# Redesigning a Nanobody Against Ribonuclease P Protein Component 4, Mutation by Mutation

Our target is Ribonuclease P protein component 4, from the TACK group of archaea.

Target sequence: MRELARERIDILFNMAVKVYPHNKELARRYVFLAFKIAMRARIRIPRRWRWRYCKKCFSPMIPGVNALVRIKPKGESYIVIHCLDCGNIYRIPLKRRDRGR

Starting nanobody, numbered straight along the chain: QVQLVESGGGLVQAGGSLRLSCAASGFTVEDNDNWWYRQAPGKEREWVAAIEGGRGRTWYADSVKGRFTISRDNAKNTVYLQMNSLKPEDTAVYYCNVFDTKGDSDNDYYWGQGTQVTVSA

Structure prediction before any mutation:
């Protein structure tokens, strides 16, 4: 059950990225469906897709295409992702991954 | 230290044009990402346009694509938003914004105070 749901989620995210340049709305529908599958199966979106989609508009976030990705280097480093389809901003701390070790 | 001052707003008839300016101090517009946002009464603030630091690639919200142009003048340290074919739906307070990739500050975004644009039918 959960293994099949993860496979379907992977397929949908890959399809969303592939179709995005041709049909933004279809790409969003694939991402939204992947989210619904995860909810119904009571699993989280696999970590490989975390921060690869916008939680606000459900666009796949593709760096340099519809997402700007930056690293704020001062102090406690973090990644900033802008969704350029809806303008939402994500800040991802780097504490979970030790860059200096 | 970082300041952004918007200007160029006003009242204009539908179909008209305005150019907004965002004069920056405390950072270099060429080195940083710069953005325009707007907020109409009773609505959430929405993103309008962006210009990437360095390379200067530009992006636009679908609602303004083809009508608005973001640009910068590095010598004047100023970002512009040229707004053509204005519609009453474009009525909002317009804010410029910078993402500071190189500053010492804990803050990663700086906002101007905004400039009002009103488009009459």
């Amino acid at each position: 059950m959960r293994e099949l749901a993860r496979e379907r989620i992977d397929i949908l995210f890959n399809m969303a990225v592939k179709v995005y340049p041709h049909n933004k709305e279809l790409a969003r529908r694939y991402v939204f469906l992947a989210f619904k599958i995860a909810m119904r199966a009571r699993i989280r979106i696999p970590r490989r897709w975390r921060w690869r989609y916008c939680k606000k508009c459900f666009s796949p976030m593709i760096p340099g295409v519809n997402a700007l990705v930056r690293i704020k280097p001062k102090g406690e480093s973090y990644i900033v992702i802008h969704c350029l389809d809806c303008g939402n901003i994500y800040r991802i701390p780097l504490k979970r991954r030790d860059r200096g070790r | 230290q970082v300041q952004l001052v918007e200007s160029g707003g006003g009242l204009v008839q539908a179909g008209g044009s305005l150019r907004l300016s965002c004069a920056a101090s405390g950072f270099t517009v060429e080195d940083n990402d710069n953005w325009w946002y707007r907020q109409a009464p009773g609505k959430e603030r929405e993103w309008v346009a962006a210009i990437e630091g360095g390379r200067g690639r530009t992006w636009y919200a679908d609602s303004v694509k083809g009508r608005f142009t973001i640009s910068r003048d590095n010598a004047k340290n100023t970002v512009y938003l040229q707004m053509n074919s204005l519609k009453p739906e474009d009525t909002a307070v317009y804010y410029c914004n910078v993402f500071d990739t190189k500053g010492d500050s804990d803050n990663d975004y700086y906002w101007g105070q905004g400039t009002q644009v009103t488009v009459s039918a």

Nothing here is measured at the bench: the structures and the binding outcomes are all computational predictions.

## D33T and Y109R

The starting design is our first running best. In its CDR1, D33 forms a salt bridge with the target's R70. In CDR3, Y109 hydrogen-bonds to H82 and packs against H82 and I89. This variant turns D33 into threonine and Y109 into arginine.

Relative to the running best, D33T with Y109R is predicted to make the interaction with the target much weaker. The model finds no placement it can trust, so there are no new contacts to read. One likely factor is that threonine carries no charge to pair with R70. The starting design stays in place.

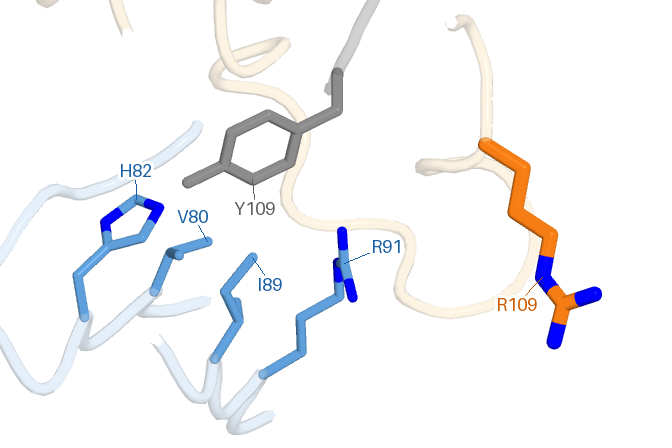
Y109R laid onto the earlier design's pose, with the old side chain in gray, the new one in orange and target residues V80, H82, I89 and R91 in blue. Dashes in these pictures mark polar contacts in a single prediction; some don't hold up in repeat predictions, and the text doesn't count them.

## T101W and D108S

Both mutations sit in CDR3. T101 packs on the target's R70. D108 does more: it forms a salt bridge with R91, hydrogen-bonds to Y78, and packs on K72 and Y78. The variant puts tryptophan at 101 and serine at 108.

Modeling suggests that, upon T101W and D108S, the binder retains its affinity for the target, with no clear change either way. W101 still packs on R70, while S108 swaps its old partners for a hydrogen bond and packing at K72. Elsewhere, Y109 now packs on R91 and W59 loses L68. Perhaps the polar contact with K72 helps offset the lost charge pair. Neither mutation is carried forward.

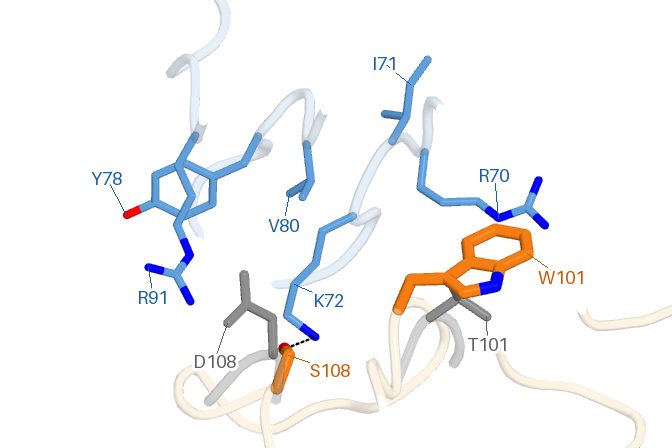
T101W and D108S in close-up, with target residues R70, I71, K72, Y78, V80 and R91.

## E52D and Y109E

E52, in CDR2, forms a second salt bridge with the target's R70. Y109 we have met, with its contacts to H82 and I89. Here E52 becomes the shorter acid aspartate, and Y109 becomes glutamate.

The binder with E52D and Y109E is, by prediction, a comparable hit to the running best. D52 is left with only marginal contact at L68 and R70, but E109 gains a salt bridge with R91. The design also loses D62's salt bridge with K24 and F99's packing on R70. The new pairing of opposite charges at R91 may compensate for some of that. The starting design still stands.

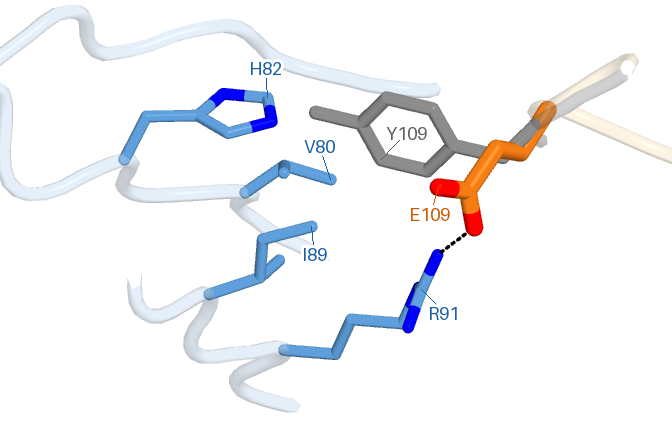
Y109E in close-up, with target residues V80, H82, I89 and R91.

## D33E and Y109F

We return to D33, paired with the target's R70, and to Y109, at H82 and I89. D33E keeps the negative charge on a longer side chain. Y109F keeps the aromatic ring but drops the hydroxyl.

D33E with Y109F, compared with the running best, is predicted to reduce affinity for the target severely. Again the model offers no dependable pose. The acid is still there, so loss of charge at 33 cannot be the explanation, and the contacts don't tell us which mutation does the harm. The running best is unchanged.

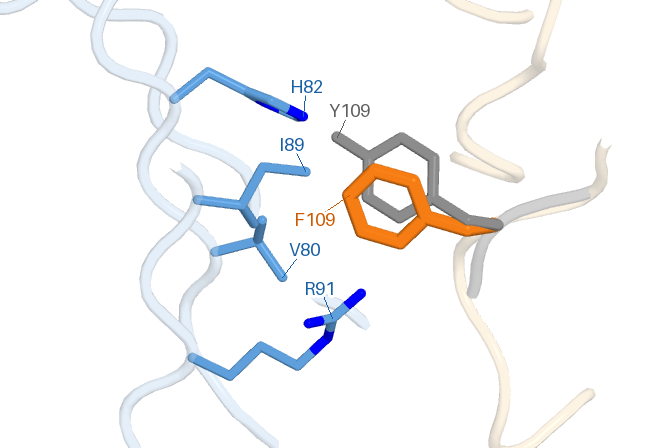
Y109F laid onto the earlier design's pose, with target residues V80, H82, I89 and R91.

## R57L, D100E and D108E

Three mutations this time. In CDR2, the side chain of R57 hydrogen-bonds to the backbone of the target's G64. In CDR3, the backbone of D100 hydrogen-bonds to K72, and D108 has its salt bridge with R91 plus contacts at K72 and Y78. The variant has leucine at 57 and glutamate at both 100 and 108.

Judged against the running best, R57L with D100E and D108E confers much diminished binding to the target, according to the model. No reliable pose emerges. Leucine cannot make R57's hydrogen bond, which may contribute, but the three mutations are not separated. None is kept.

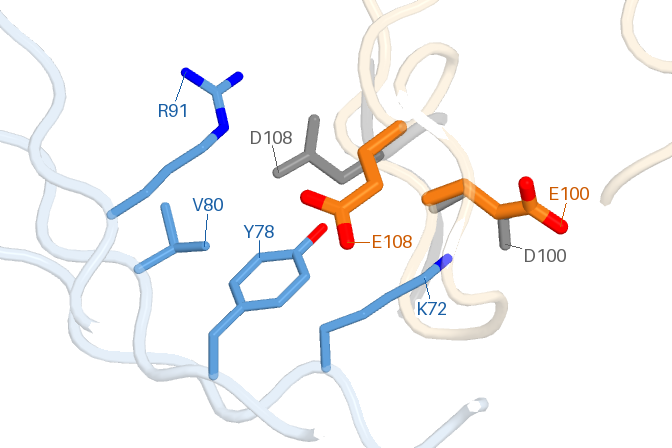
D100E and D108E laid onto the earlier design's pose, with target residues K72, Y78, V80 and R91.

## W35S, F99I and T101L

W35, in CDR1, packs on the target's L68, H82 and L84. F99 packs on R70 and V80, and T101 on R70. The variant replaces the tryptophan with small, polar serine, the phenylalanine with isoleucine, and the threonine with leucine.

Note re W35S, F99I and T101L: together they are predicted to improve affinity for the target. S35 makes only slight contact with H82. I99 moves over to H82 and I89, and L101 reaches R70, K72 and V80. Framework residue Y37 gains hydrogen bonds to H82 and to the backbone of G87, while Y109 gives up its contacts with H82. A likely contributor is the greasier side chain at 101 meeting V80, though the three mutations are never separated. All three are carried forward, making this the new running best.

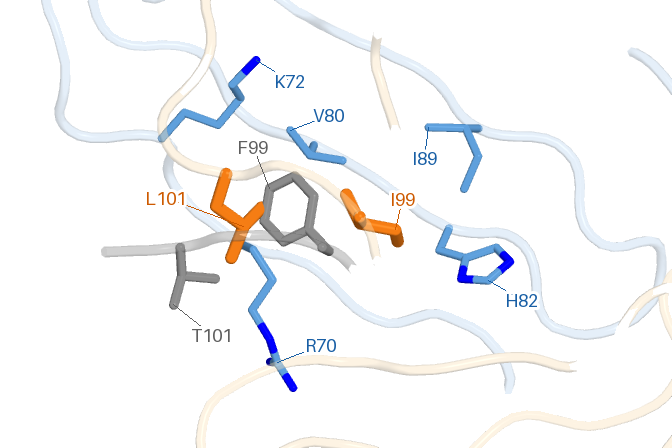
F99I and T101L in close-up, with target residues R70, K72, V80, H82 and I89.

## D33G and L101Y

In the current design D33 packs on the target's L68 as well as pairing with R70, and L101 covers R70, K72 and V80. The variant has glycine at 33 and tyrosine at 101.

Relative to the running best, D33G with L101Y makes the interaction with the target much weaker in the model's estimate. The pose is not one we can rely on. Glycine has no side chain to offer R70, a plausible part of the problem. The running best holds.

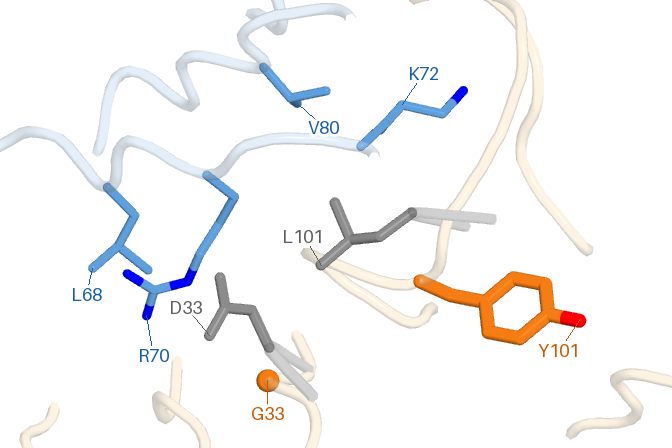
D33G and L101Y laid onto the earlier design's pose, with target residues L68, R70, K72 and V80.

## D108A and Y109A

D108 has its salt bridge with the target's R91, and Y109 now packs on I89 alone. Both become alanine.

Modeling suggests that, upon D108A and Y109A, the binder loses a great deal of affinity for the target. No trustworthy arrangement comes back. Alanine can neither pair with R91 nor hydrogen-bond to K72, as serine did at 108 in the earlier design, and that may matter here. Both mutations are dropped.

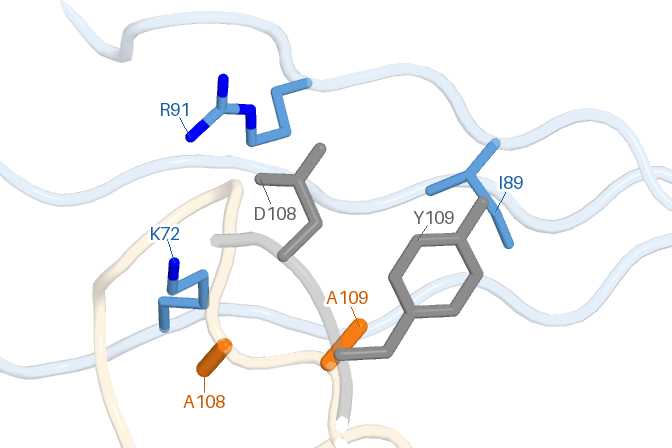
D108A and Y109A laid onto the earlier design's pose, with target residues K72, I89 and R91.

## L101I and D106S

L101 packs on the target's R70, K72 and V80, while D106 only grazes R91. The variant swaps leucine for its isomer isoleucine, and D106 for serine.

The binder with L101I and D106S is predicted to be a far weaker hit than the running best. This time we do have contacts. I101 holds no lasting contact with the target, while the backbone of S106 gains a hydrogen bond to K72. Losing the packing at 101 probably costs more than that bond returns. The running best carries on.

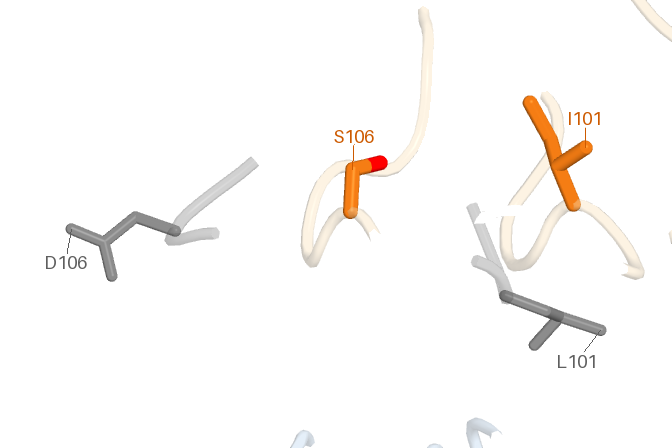
L101I and D106S, with the old binder laid onto the new pose and no target residue close enough to be drawn.

## E52D, G53D and I99L

E52 packs on the target's L68 and pairs with R70. Its neighbor G53 hardly meets R70, and I99 packs on H82 and I89. The variant has aspartate at 52 and 53, and leucine at 99.

E52D with G53D and I99L, compared with the running best, is predicted to reduce affinity for the target sharply. Yet the charge pair survives: D53 takes over the salt bridge with R70, and D52 still packs on L68. L99 shifts away from H82 and I89 to R70 and V80. That lost packing may be part of the cost, but these contacts alone don't settle it. All three mutations are set aside.

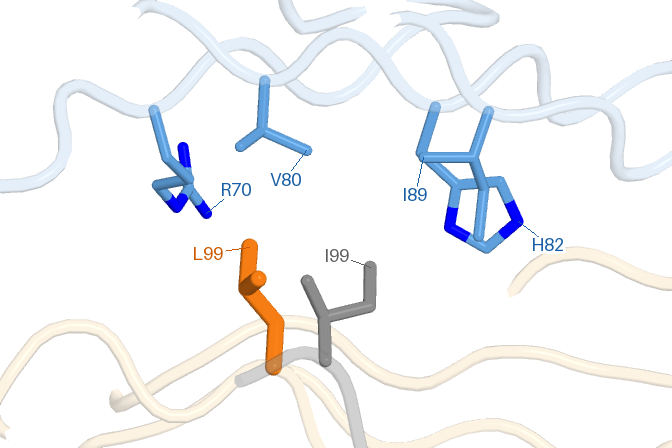
I99L in close-up, with target residues R70, V80, H82 and I89.

## D33G and L101M

Glycine is back at 33, removing the partner of the target's R70. At 101, methionine replaces the leucine that packs on R70, K72 and V80.

Judged against the running best, D33G with L101M confers much diminished binding to the target, again by prediction. The model commits to no clear pose. Methionine is hydrophobic like leucine, so suspicion falls on the loss of the acid at 33, though this variant cannot prove it. The running best remains.

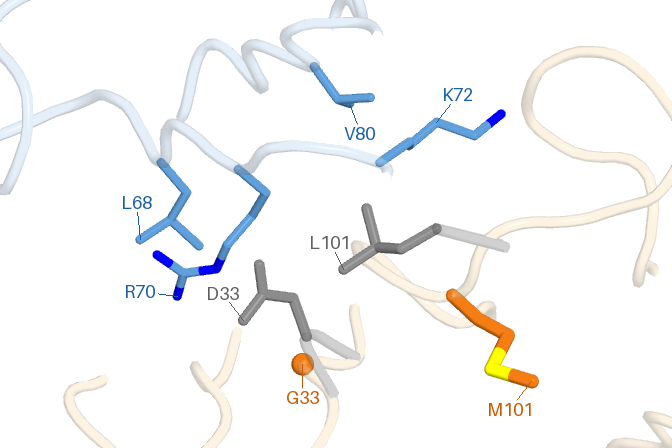
D33G and L101M laid onto the earlier design's pose, with target residues L68, R70, K72 and V80.

## K102R and S105G

Both positions are in CDR3, and neither K102 nor S105 holds a stable contact with the target. The variant has arginine at 102, keeping the positive charge, and glycine at 105, removing the side chain.

Note re K102R and S105G: the pair is predicted to improve affinity for the target. The backbone of R102 now hydrogen-bonds to K74, and G105 comes just within reach of K72. D108 loses its packing on R91 but keeps the salt bridge. These small changes don't really explain the gain, and we can't divide it between the two mutations. Both are carried forward in a new running best.

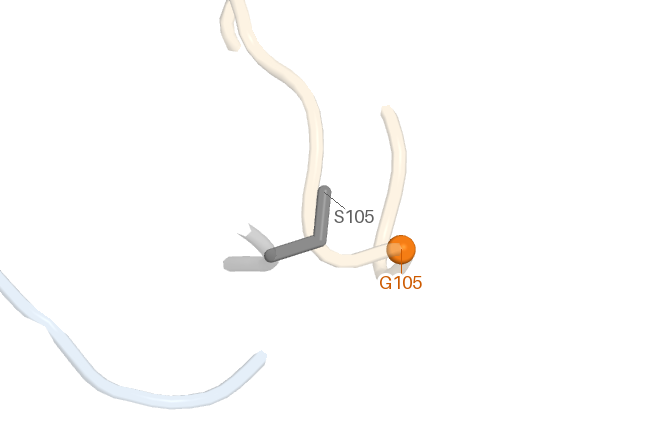
S105G, with the old binder laid onto the new pose and no target residue close enough to be drawn.

## R57A and L101I

R57 is still hydrogen-bonded to the backbone of the target's G64, and L101 still packs on R70, K72 and V80. They become alanine and isoleucine.

Relative to the running best, R57A with L101I is predicted to make the interaction with the target much weaker. Neither new residue keeps a lasting contact. D100 picks up bonds with K72, Y78 and R91, while D108 lets go of Y78. Those gains evidently don't make up the difference, and alanine's inability to replace R57's hydrogen bond is one probable reason. The running best is untouched.

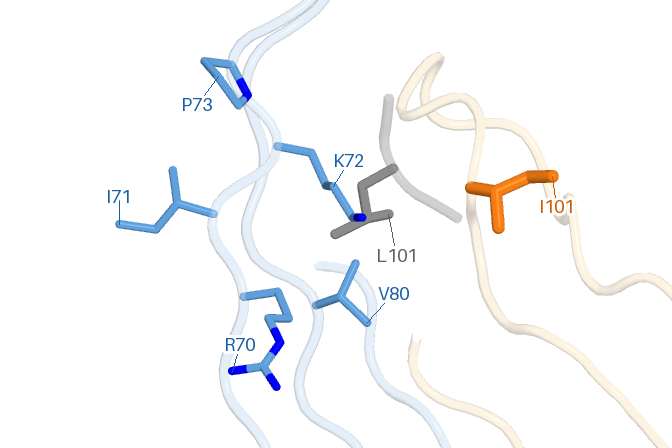
L101I in close-up, with target residues R70, I71, K72, P73 and V80.

## D33N and S35N

D33 pairs with the target's R70 and packs on L68, while S35 sits at the edge of H82. Both become asparagine, which at 33 is close to aspartate in size but neutral.

Modeling suggests that, upon D33N and S35N, the binder loses much of its affinity for the target. There is no pose to interpret with confidence. The missing negative charge opposite R70 is a reasonable suspect, though S35N changes at the same time. Neither mutation is adopted.

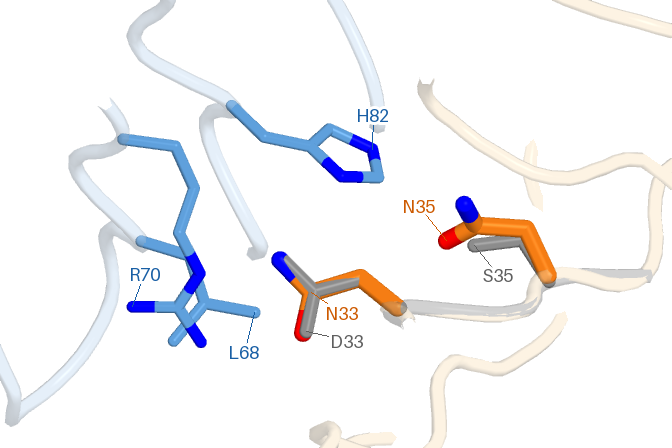
D33N and S35N laid onto the earlier design's pose, with target residues L68, R70 and H82.

## R57I and D108E

R57 holds the backbone of the target's G64. D108 forms its salt bridge with R91 and both hydrogen-bonds to and packs on Y78. The variant has isoleucine at 57 and glutamate at 108.

The binder with R57I and D108E is, on the model's evidence, a far weaker hit than the running best. Its pose is too uncertain to read. Glutamate keeps the charge, so a lost charge at 108 isn't the answer; isoleucine's inability to hydrogen-bond at G64 may be part of it. The running best stays.

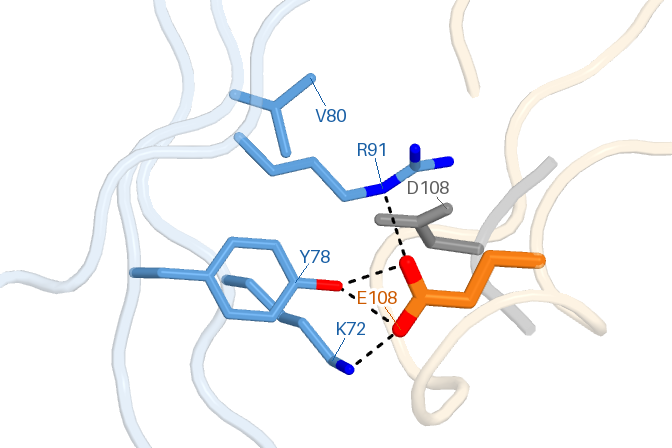
D108E in close-up, with target residues K72, Y78, V80 and R91.

## G53A and Y109T

G53 has no stable contact with the target, and Y109 packs on I89. The variant adds a single methyl group at 53 and puts the smaller, polar threonine at 109.

G53A with Y109T, compared with the running best, is predicted to enhance affinity for the target. A53 only brushes R70, but T109 forms a hydrogen bond with R91. A polar side chain suits a charged arginine, which may help, although the two mutations aren't tested apart. Both are carried forward, and the running best changes again.

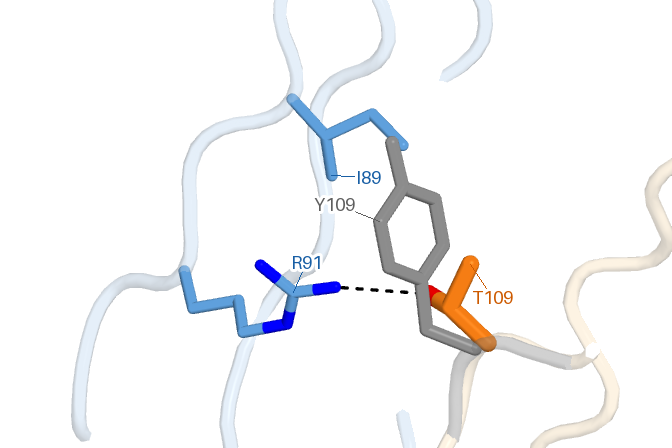
Y109T in close-up, with target residues I89 and R91.

## D33N, R102I and D104G

D33 is once more at the target's L68 and R70. R102 lies at the margin of K74, and D104 packs on K74. They become asparagine, isoleucine and glycine.

Judged against the running best, D33N with R102I and D104G confers much diminished binding to the target, as the model sees it. No credible pose is found. Asparagine again lacks the charge to pair with R70, and that may contribute, but three mutations move together. The running best is kept.

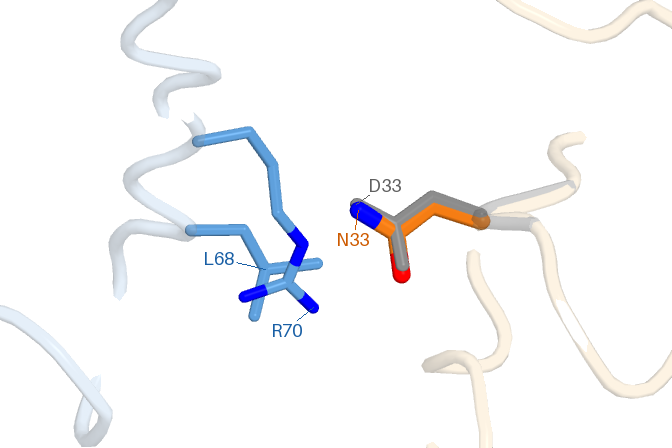
D33N laid onto the earlier design's pose, with target residues L68 and R70.

## The overall best

The best design overall is the G53A and Y109T variant. It carries seven mutations from the start: W35S, G53A, F99I, T101L, K102R, S105G and Y109T. It is predicted to bind far more strongly than the starting design, with a confidently modeled interface.

Final binder sequence: QVQLVESGGGLVQAGGSLRLSCAASGFTVEDNDNSWYRQAPGKEREWVAAIEAGRGRTWYADSVKGRFTISRDNAKNTVYLQMNSLKPEDTAVYYCNVIDLRGDGDNDTYWGQGTQVTVSA

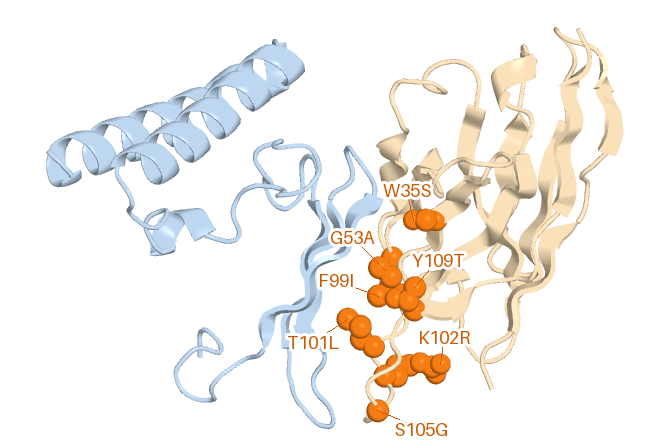
The whole final complex, with the target in pale blue, the binder in pale orange, and the side chains that differ from the start as orange spheres.

## What this target wants from a binder

This face of the target is rich in positive charge, with greasy patches between, and the predictions favor a binder that answers both.

Start with the acids. D33 sits opposite R70, and every variant that changes it, whether to threonine, glutamate, glycine or asparagine, is predicted to be much weaker. It never changes alone, but the pattern favors keeping aspartate itself, not just any acid. At 108, aspartate pairs with R91. Serine is tolerated once, in the starting design; alanine and glutamate appear only in much weaker variants, always with companions.

Next, keep R57, whose side chain holds the backbone of G64. Leucine, alanine and isoleucine all coincide with large predicted losses, though never in isolation.

For the greasy patches, the predictions favor leucine at 101, against R70, K72 and V80, and isoleucine at 99, against H82 and I89. Near relatives are not safe swaps: isoleucine or methionine at 101, and leucine at 99, all occur in much weaker variants. Serine at 35 arrives with the first gain, so bulk there seems unnecessary.

Position 109 is more forgiving. Glutamate is tolerated in the starting design, and threonine, which meets R91, is part of the best one. Arginine there is best avoided, since it would add positive charge near R91, though its one trial also changes D33.

Finally, W47 and W59 pack on the target throughout the final model but are never mutated, so their importance is inferred from contacts alone. K65 lies near the target's K24, like charge facing like, and remains an untested place to look.